# Changing a minibinder against a cupin domain

The target was a cupin type-2 domain-containing protein from Candidatus Rokubacteria bacterium.

Target sequence: MEERAMDELKVVRLDETEIVKFGPDAVYQLILGDDEGTTPIRTGIQTSQPGYVAPVHSHPYMEVLHILDGVAEAWLDGQEDRKVTLRKSDTIAIPPELPHSFRVVGDEVLRLLGTHASPKRIVNYKDGVKSDARGYRVLEP

Starting binder sequence: GSEEERYKKALREFKEALKILGYDYDDDDDDDDNYIKLEEDDNGNEILALYSKNTGRKLILRFQ

A model of the two together, with the target as the first chain:
Amino acid sequence: MEERAMDELKVVRLDETEIVKFGPDAVYQLILGDDEGTTPIRTGIQTSQPGYVAPVHSHPYMEVLHILDGVAEAWLDGQEDRKVTLRKSDTIAIPPELPHSFRVVGDEVLRLLGTHASPKRIVNYKDGVKSDARGYRVLEP
Amino acid sequence: GSEEERYKKALREFKEALKILGYDYDDDDDDDDNYIKLEEDDNGNEILALYSKNTGRKLILRFQ
């Protein structure tokens, strides 16, 4: 639906979503938000296999990560000696403009709920890789 | 670089993503529950869609 009814509850079922591949080891499913930027925040679920390491990146807004399953390590760029371990039900808030990363720890699939305090997805990758028009990292062909 | 090669790449990527998410799909040995269909969204973008009759599931992947 291109327009949303403003007077009704909005229900999104995870198994009725668009999936976006984040390389060979991870996929992302947006559950709140759209390409037009009509919501004040965006939320999505990332499913990452063991071995996944997120590209170092930052946002011009706050990002919140909540762990649904599995275990992650997260850190700010340049502070890798101060990694934090995040388990099911843990939440981390990453302030605007801080480059950061995370990785899957152990043998379990990591599932996390990410919230962006923004109507649009904006990602600044440290390695200079560009985002597409929707804000997703351009994967190699 | 043909349209068929672009479609084959997208289909491979969609199946890999489905496997990551834990959707067990095998087009050689499926029951009649699950099928993949090439569609367009309302903006004219080509998408691959997985339909499931038993769960009402519709997962999509937009591709170039």

All structures and changes in binding described here came from computer prediction, not from laboratory measurement.

## The first helix and its surroundings

We begin with F14Y+N43Y, which made a far poorer predicted binder than the starting design. In the binder's first helix, Y14 leaned on the target's I19, which F14 had only grazed, while Y43, in a loop, brushed the target's E36. Elsewhere, the binder's K58 lost its backbone hydrogen bond to the target's D15, and R62 lost its salt bridge to the target's D35. Those losses may have outweighed the gains. The starting design remained the parent sequence, which only an improvement would replace.

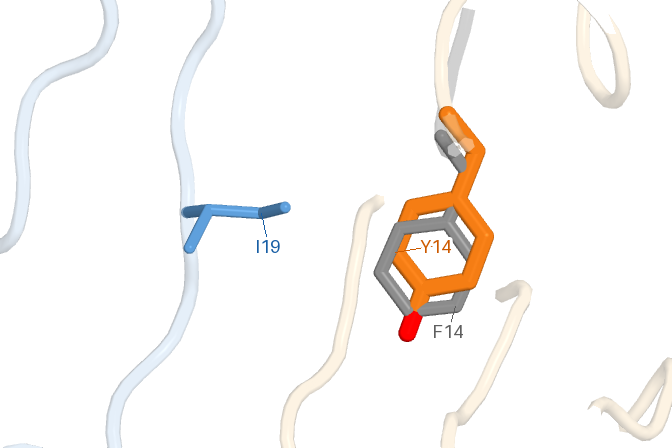
F14Y beside the target's I19, with the old side chain in gray, the new one in orange and target residues in blue. The close-ups each come from a single predicted structure, whose polar contacts are dashed; the text goes by what most predictions agree on, which may be fewer bonds.

The next trial, F14L+K58L, was also predicted to be strongly deleterious. The model could not place this binder reliably, so we have no new contacts to read. K58, in a loop, had bonded to the target's D15 through its backbone, which leucine shares, so the old contacts offer no obvious explanation.

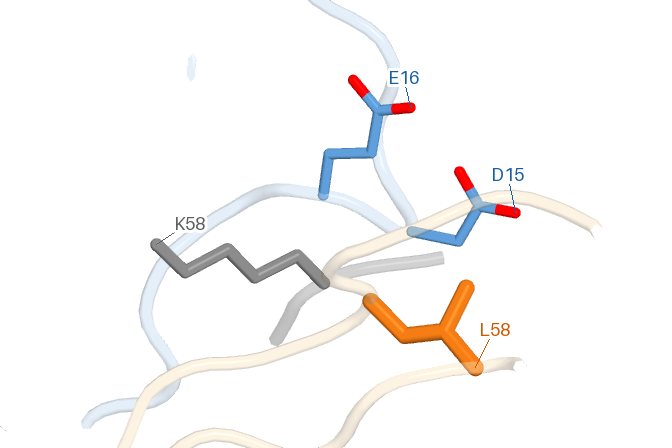
K58L with the target's D15 and E16.

K15I+K37E gave a much poorer predicted binder, again with an uncertain placement. Neither lysine, one in the first helix and one in the first strand, had touched the target consistently. The pair made the binder more negative, which might have affected its fold or its approach to the target, but that is conjecture.

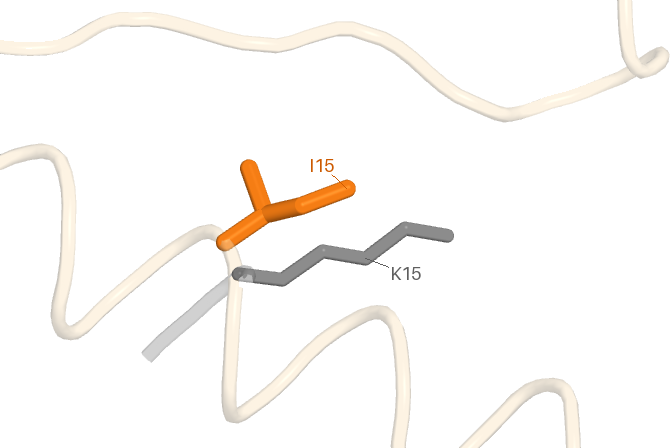
K15I with the variant laid onto the earlier design's pose, where no target residue is close enough to be drawn.

## The third strand and the helix face

Now to the binder's third strand, where I60T+L61Y was predicted to be beneficial. T60 kept the backbone hydrogen bonds to the target's T17 and I19 but gave up isoleucine's contact with the target's E18. Y61 lightly touched the target's K21 as well as I19, and the binder's K58 lost its bond to D15. Threonine favors strands and may suit an acidic neighbor better than isoleucine, though we cannot divide the credit between the changes. This variant became the parent sequence.

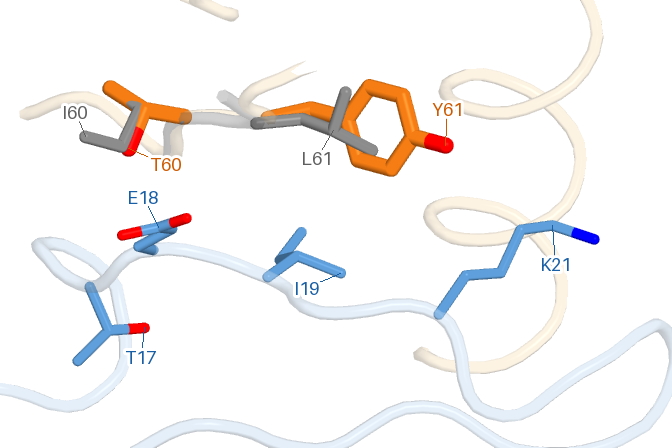
I60T+L61Y with the target's T17, E18, I19 and K21.

Back in the helix, E13V+A17E was predicted to be neutral. V13 had less contact with the target's K21 than the glutamate had. E17 pressed against the target's I19, K21 and V27, which alanine had only skimmed, and hydrogen-bonded to the K21 backbone. The binder's K58 regained its bond, while I20 stopped leaning on the target's Q49. Gains and losses may have cancelled, and the parent sequence stayed.

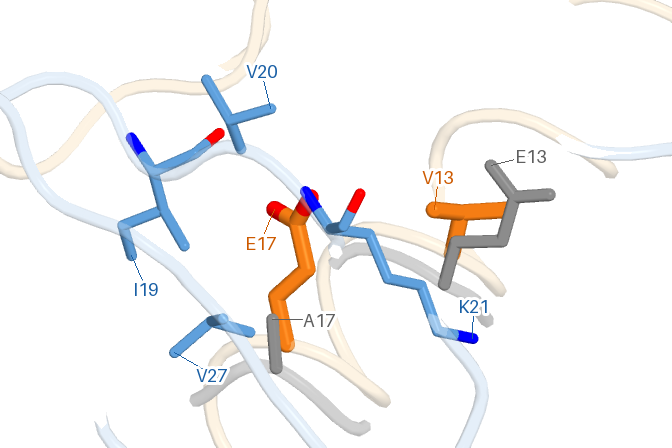
E13V+A17E with the target's I19, V20, K21 and V27.

With I20Y+R57Y, we had a poorer predicted binder. The helix residue I20 had nestled against the target's D25, A26, V27 and Q49, with a backbone hydrogen bond to Q49. Tyrosine reached the backbone of the target's P24 but lost A26, V27 and that bond, suggesting that the ring fitted this patch badly. In the loop, Y57 still touched the target's D15, without arginine's salt bridge to it or contact with the target's E16.

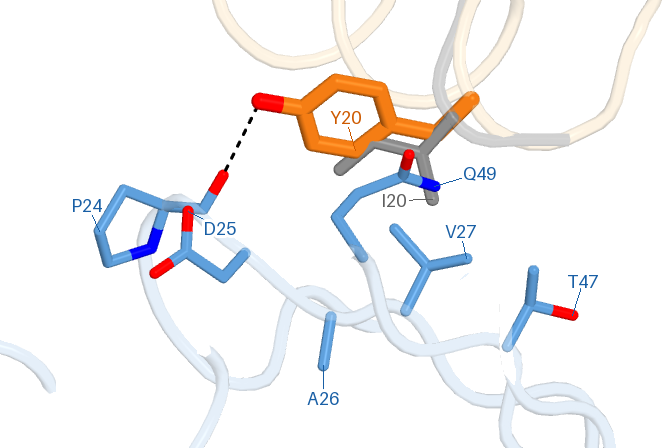
I20Y with the target's P24, D25, A26, V27, T47 and Q49.

## The loop leading into the third strand

L59M+Y61H was predicted to be deleterious. The binder's L59 had rested against the target's D15, T17 and I19, and methionine kept only D15 and I19. H61 gained a hydrogen bond to the I19 backbone, while the binder's I20 lost touch with the target's A26. Notice that an extra hydrogen bond did not ensure a better prediction.

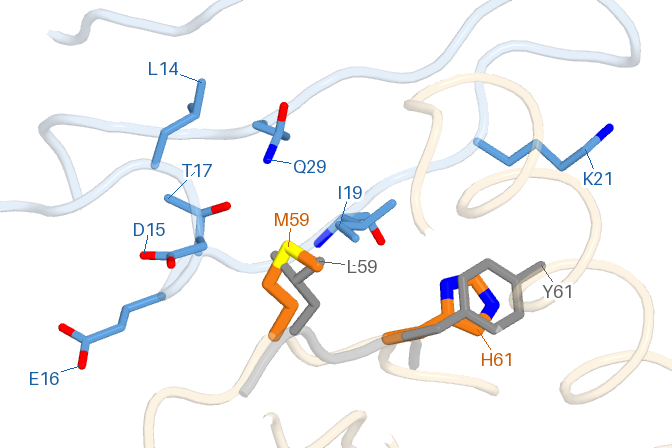
L59M+Y61H with target residues including D15, T17, I19 and K21.

The trial of E16S+L59K also produced a poorer predicted binder. In the helix, S16 replaced a salt bridge to the target's K21 with a hydrogen bond, although the binder's E13 picked up a salt bridge there. K59 bonded to the backbone of the target's D15 but lost T17, and the binder's T60 lost its backbone bond to T17 too. A charge beside the target's nonpolar I19 may have disturbed the strand pairing, though the serine could share the blame.

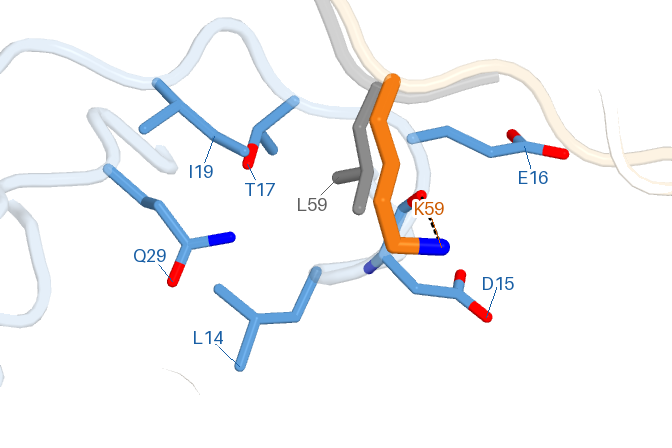
L59K with target residues including D15, T17 and I19.

For A17G+L59I, the prediction was neutral. Glycine skimmed the same target residues as alanine, and I59 retained only the target's D15. Meanwhile, the binder's F14 and Y61 settled against the target's I19, and E13 formed a salt bridge with the target's K21. These neighbors may have made up for what position 59 lost. Neither change was kept.

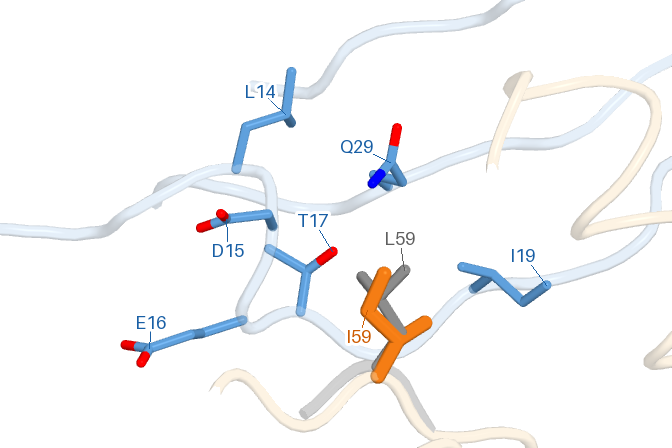
L59I with target residues including D15, T17 and I19.

## The helix and loop around the target's I19

E13Y+L18H, both in the helix, was predicted to be strongly deleterious. Y13 lay against the target's K21 and hydrogen-bonded to its backbone. H18, like the leucine before it, hardly reached the target's I19, and the binder's I20 lost side-chain contact with the target's Q49. These small shifts do not explain so large a drop.

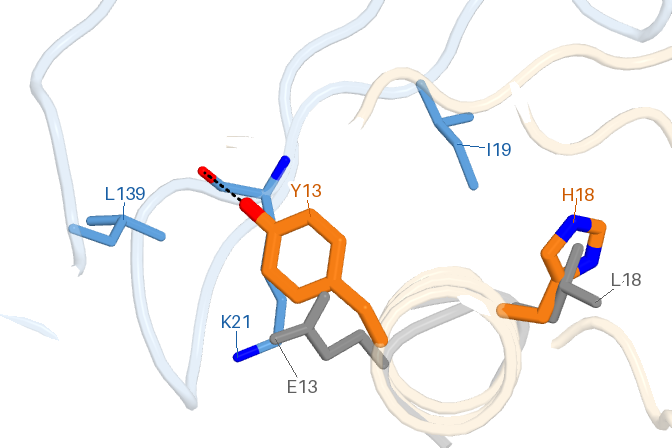
E13Y+L18H with the target's I19, K21 and L139.

Next came R57Y+L59F, a better predicted binder. Y57 again gave up the salt bridge and rested on the target's D15. F59 covered D15 and I19 while losing T17, and the binder's I20 eased away from the target's Q49. Contacts were lost, so they do not explain the gain, although a broad ring may cover I19 more effectively. Recall that R57Y had also appeared with I20Y, so its partner mattered. Both changes joined I60T+L61Y in the new parent sequence.

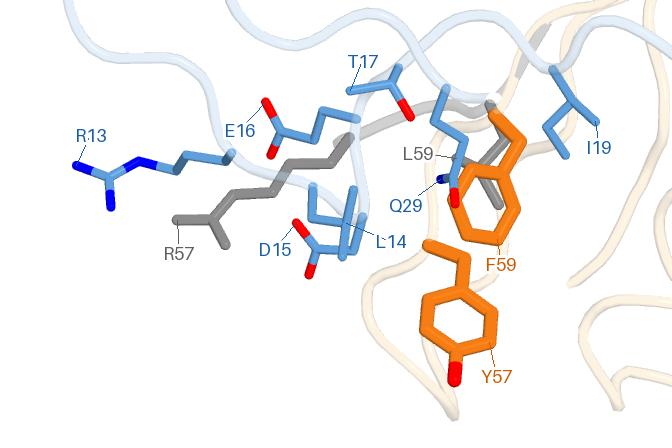
R57Y+L59F with target residues including D15, E16, T17 and I19.

F14Y+I20H left us with a far poorer predicted binder. Y14 only grazed the target's I19, as phenylalanine had. H20 touched the target's Q49 but lost D25, A26, V27 and the backbone hydrogen bond. The binder's Y61 gained closer contact with the target's K21, while R62 lost its salt bridge to the target's D35. Once more, a polar ring at position 20 had let go of A26 and V27, though F14Y had also appeared in an earlier steep drop.

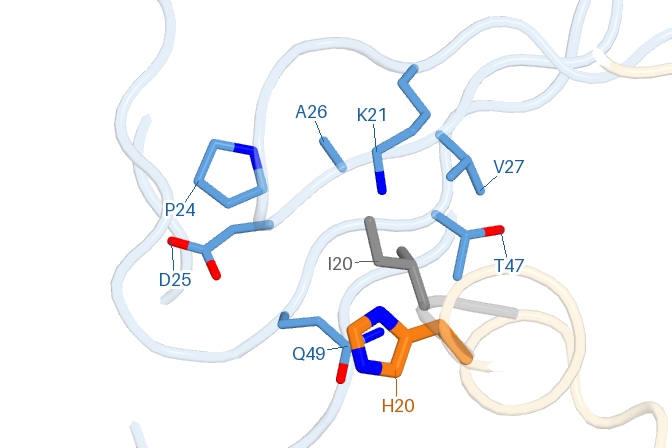
I20H with target residues including D25, A26, V27 and Q49.

## The end of the helix and the strand edge

L21V+T60F was predicted to be deleterious. The binder's L21 had spanned the target's I19, V27, Q29 and T47, whereas the shorter valine reached only I19. F60 preserved the backbone bonds and added side-chain contact with the target's T17 and E18. Lost reach at position 21 is a plausible cause, but so is a large nonpolar group beside E18.

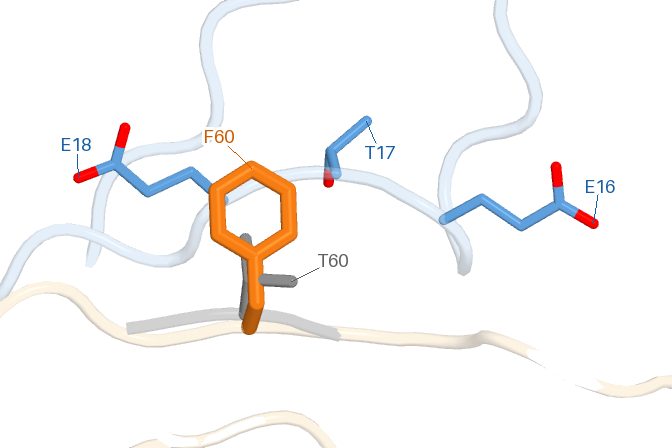
T60F with the target's E16, T17 and E18.

The model predicted E13R+T60D to be strongly deleterious and found no dependable placement for it. Arginine put a positive charge near the target's K21, and aspartate put a negative one near the target's E18. Aspartate also favors strands less than threonine does. Any of these effects could have contributed.

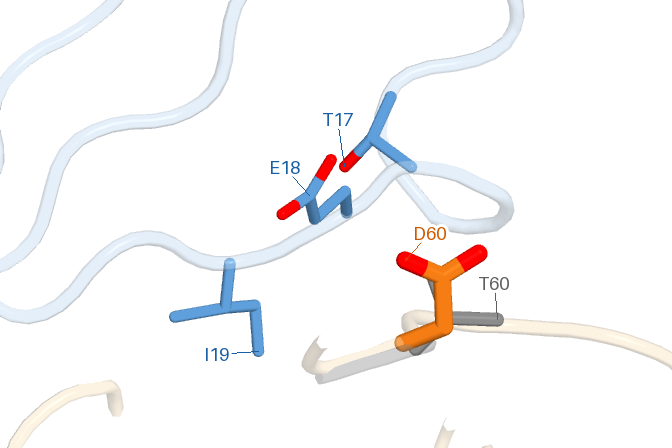
T60D with the target's T17, E18 and I19, the variant laid onto the earlier design's pose.

L18R+L21N was a much poorer predicted binder, also without a reliable placement. Two leucines in the helix became polar, removing nonpolar surface that had faced the target's I19 and, at position 21, V27. Both trials that changed L18 fared very badly despite its slight contact with the target, so it may help support the binder's own fold.

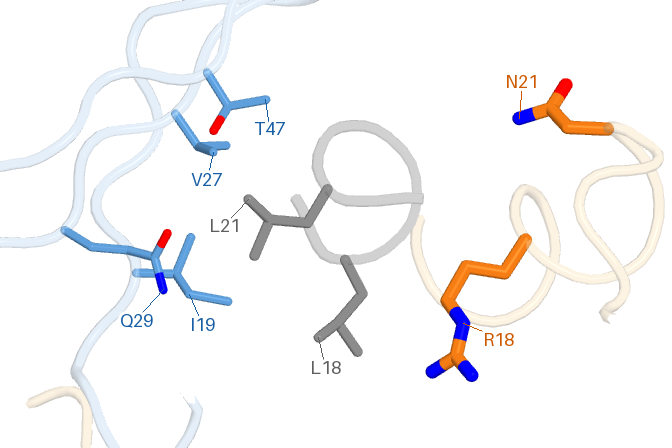
L18R+L21N with the target's I19, V27, Q29 and T47, the variant laid onto the earlier design's pose.

E13Y+L21H was predicted to be neutral. Y13 again lay along the target's K21 and bonded to its backbone. H21 kept the target's I19 and V27 while losing Q29 and T47, and the binder's A17 and I20 gained contact with the target's K21 and P24, respectively. Position 21 could evidently accept a polar ring, perhaps with help from Y13. Tolerance of E13Y here also casts suspicion on L18H in their earlier pairing, although the parent sequence differed. These changes were not kept.

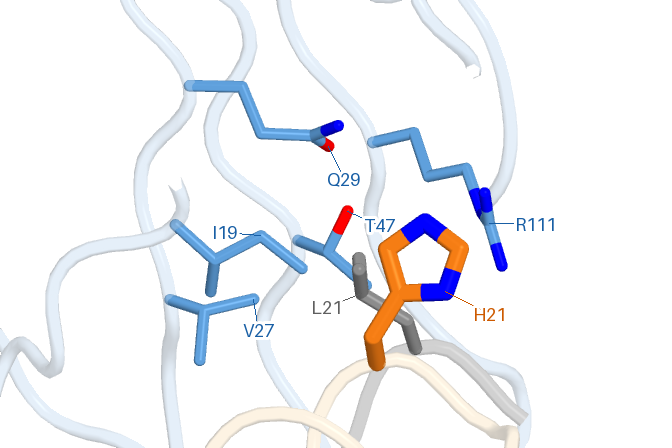
L21H with the target's I19, V27, Q29, T47 and R111.

## The interface as a whole

The best design carried R57Y+L59F+I60T+L61Y. It was a far better predicted binder than the starting design, and its interface was modelled with confidence.

Final binder sequence: GSEEERYKKALREFKEALKILGYDYDDDDDDDDNYIKLEEDDNGNEILALYSKNTGYKFTYRFQ

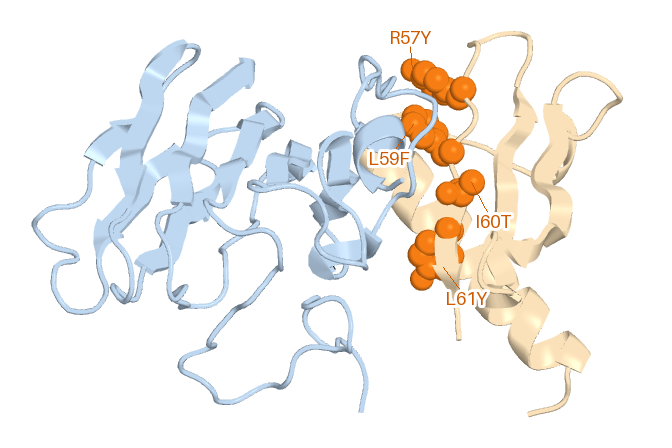
The whole final complex, with the target in pale blue, the binder in pale orange and side chains that differ from the start as orange spheres.

So what does this target want? The predictions favor a binder that pairs its backbone with the target's D15, T17 and I19, here through K58 and T60. They favor small, uncharged threonine at 60, accompanied by tyrosine at 61, and aromatic residues at 57 and 59, resting on D15 and, for F59, on I19. These changes came in pairs, so their individual contributions remain unknown.

On the helix, the predictions favor aliphatic isoleucine at 20, against the target's D25, A26 and V27, and a side chain at 21 that reaches both I19 and V27, as leucine did. Charge pairs complete the interface, with the binder's E16 meeting the target's K21 and the binder's R62 meeting the target's D35, despite the like charge of the target's R134 nearby.

Positions 13 and 17 showed some tolerance. The predictions argue against polar rings at 20, short side chains at 21, lysine at 59, and aspartate or phenylalanine at 60. They also favor leaving F14 and L18 alone, since every variant that changed either was a far poorer predicted binder.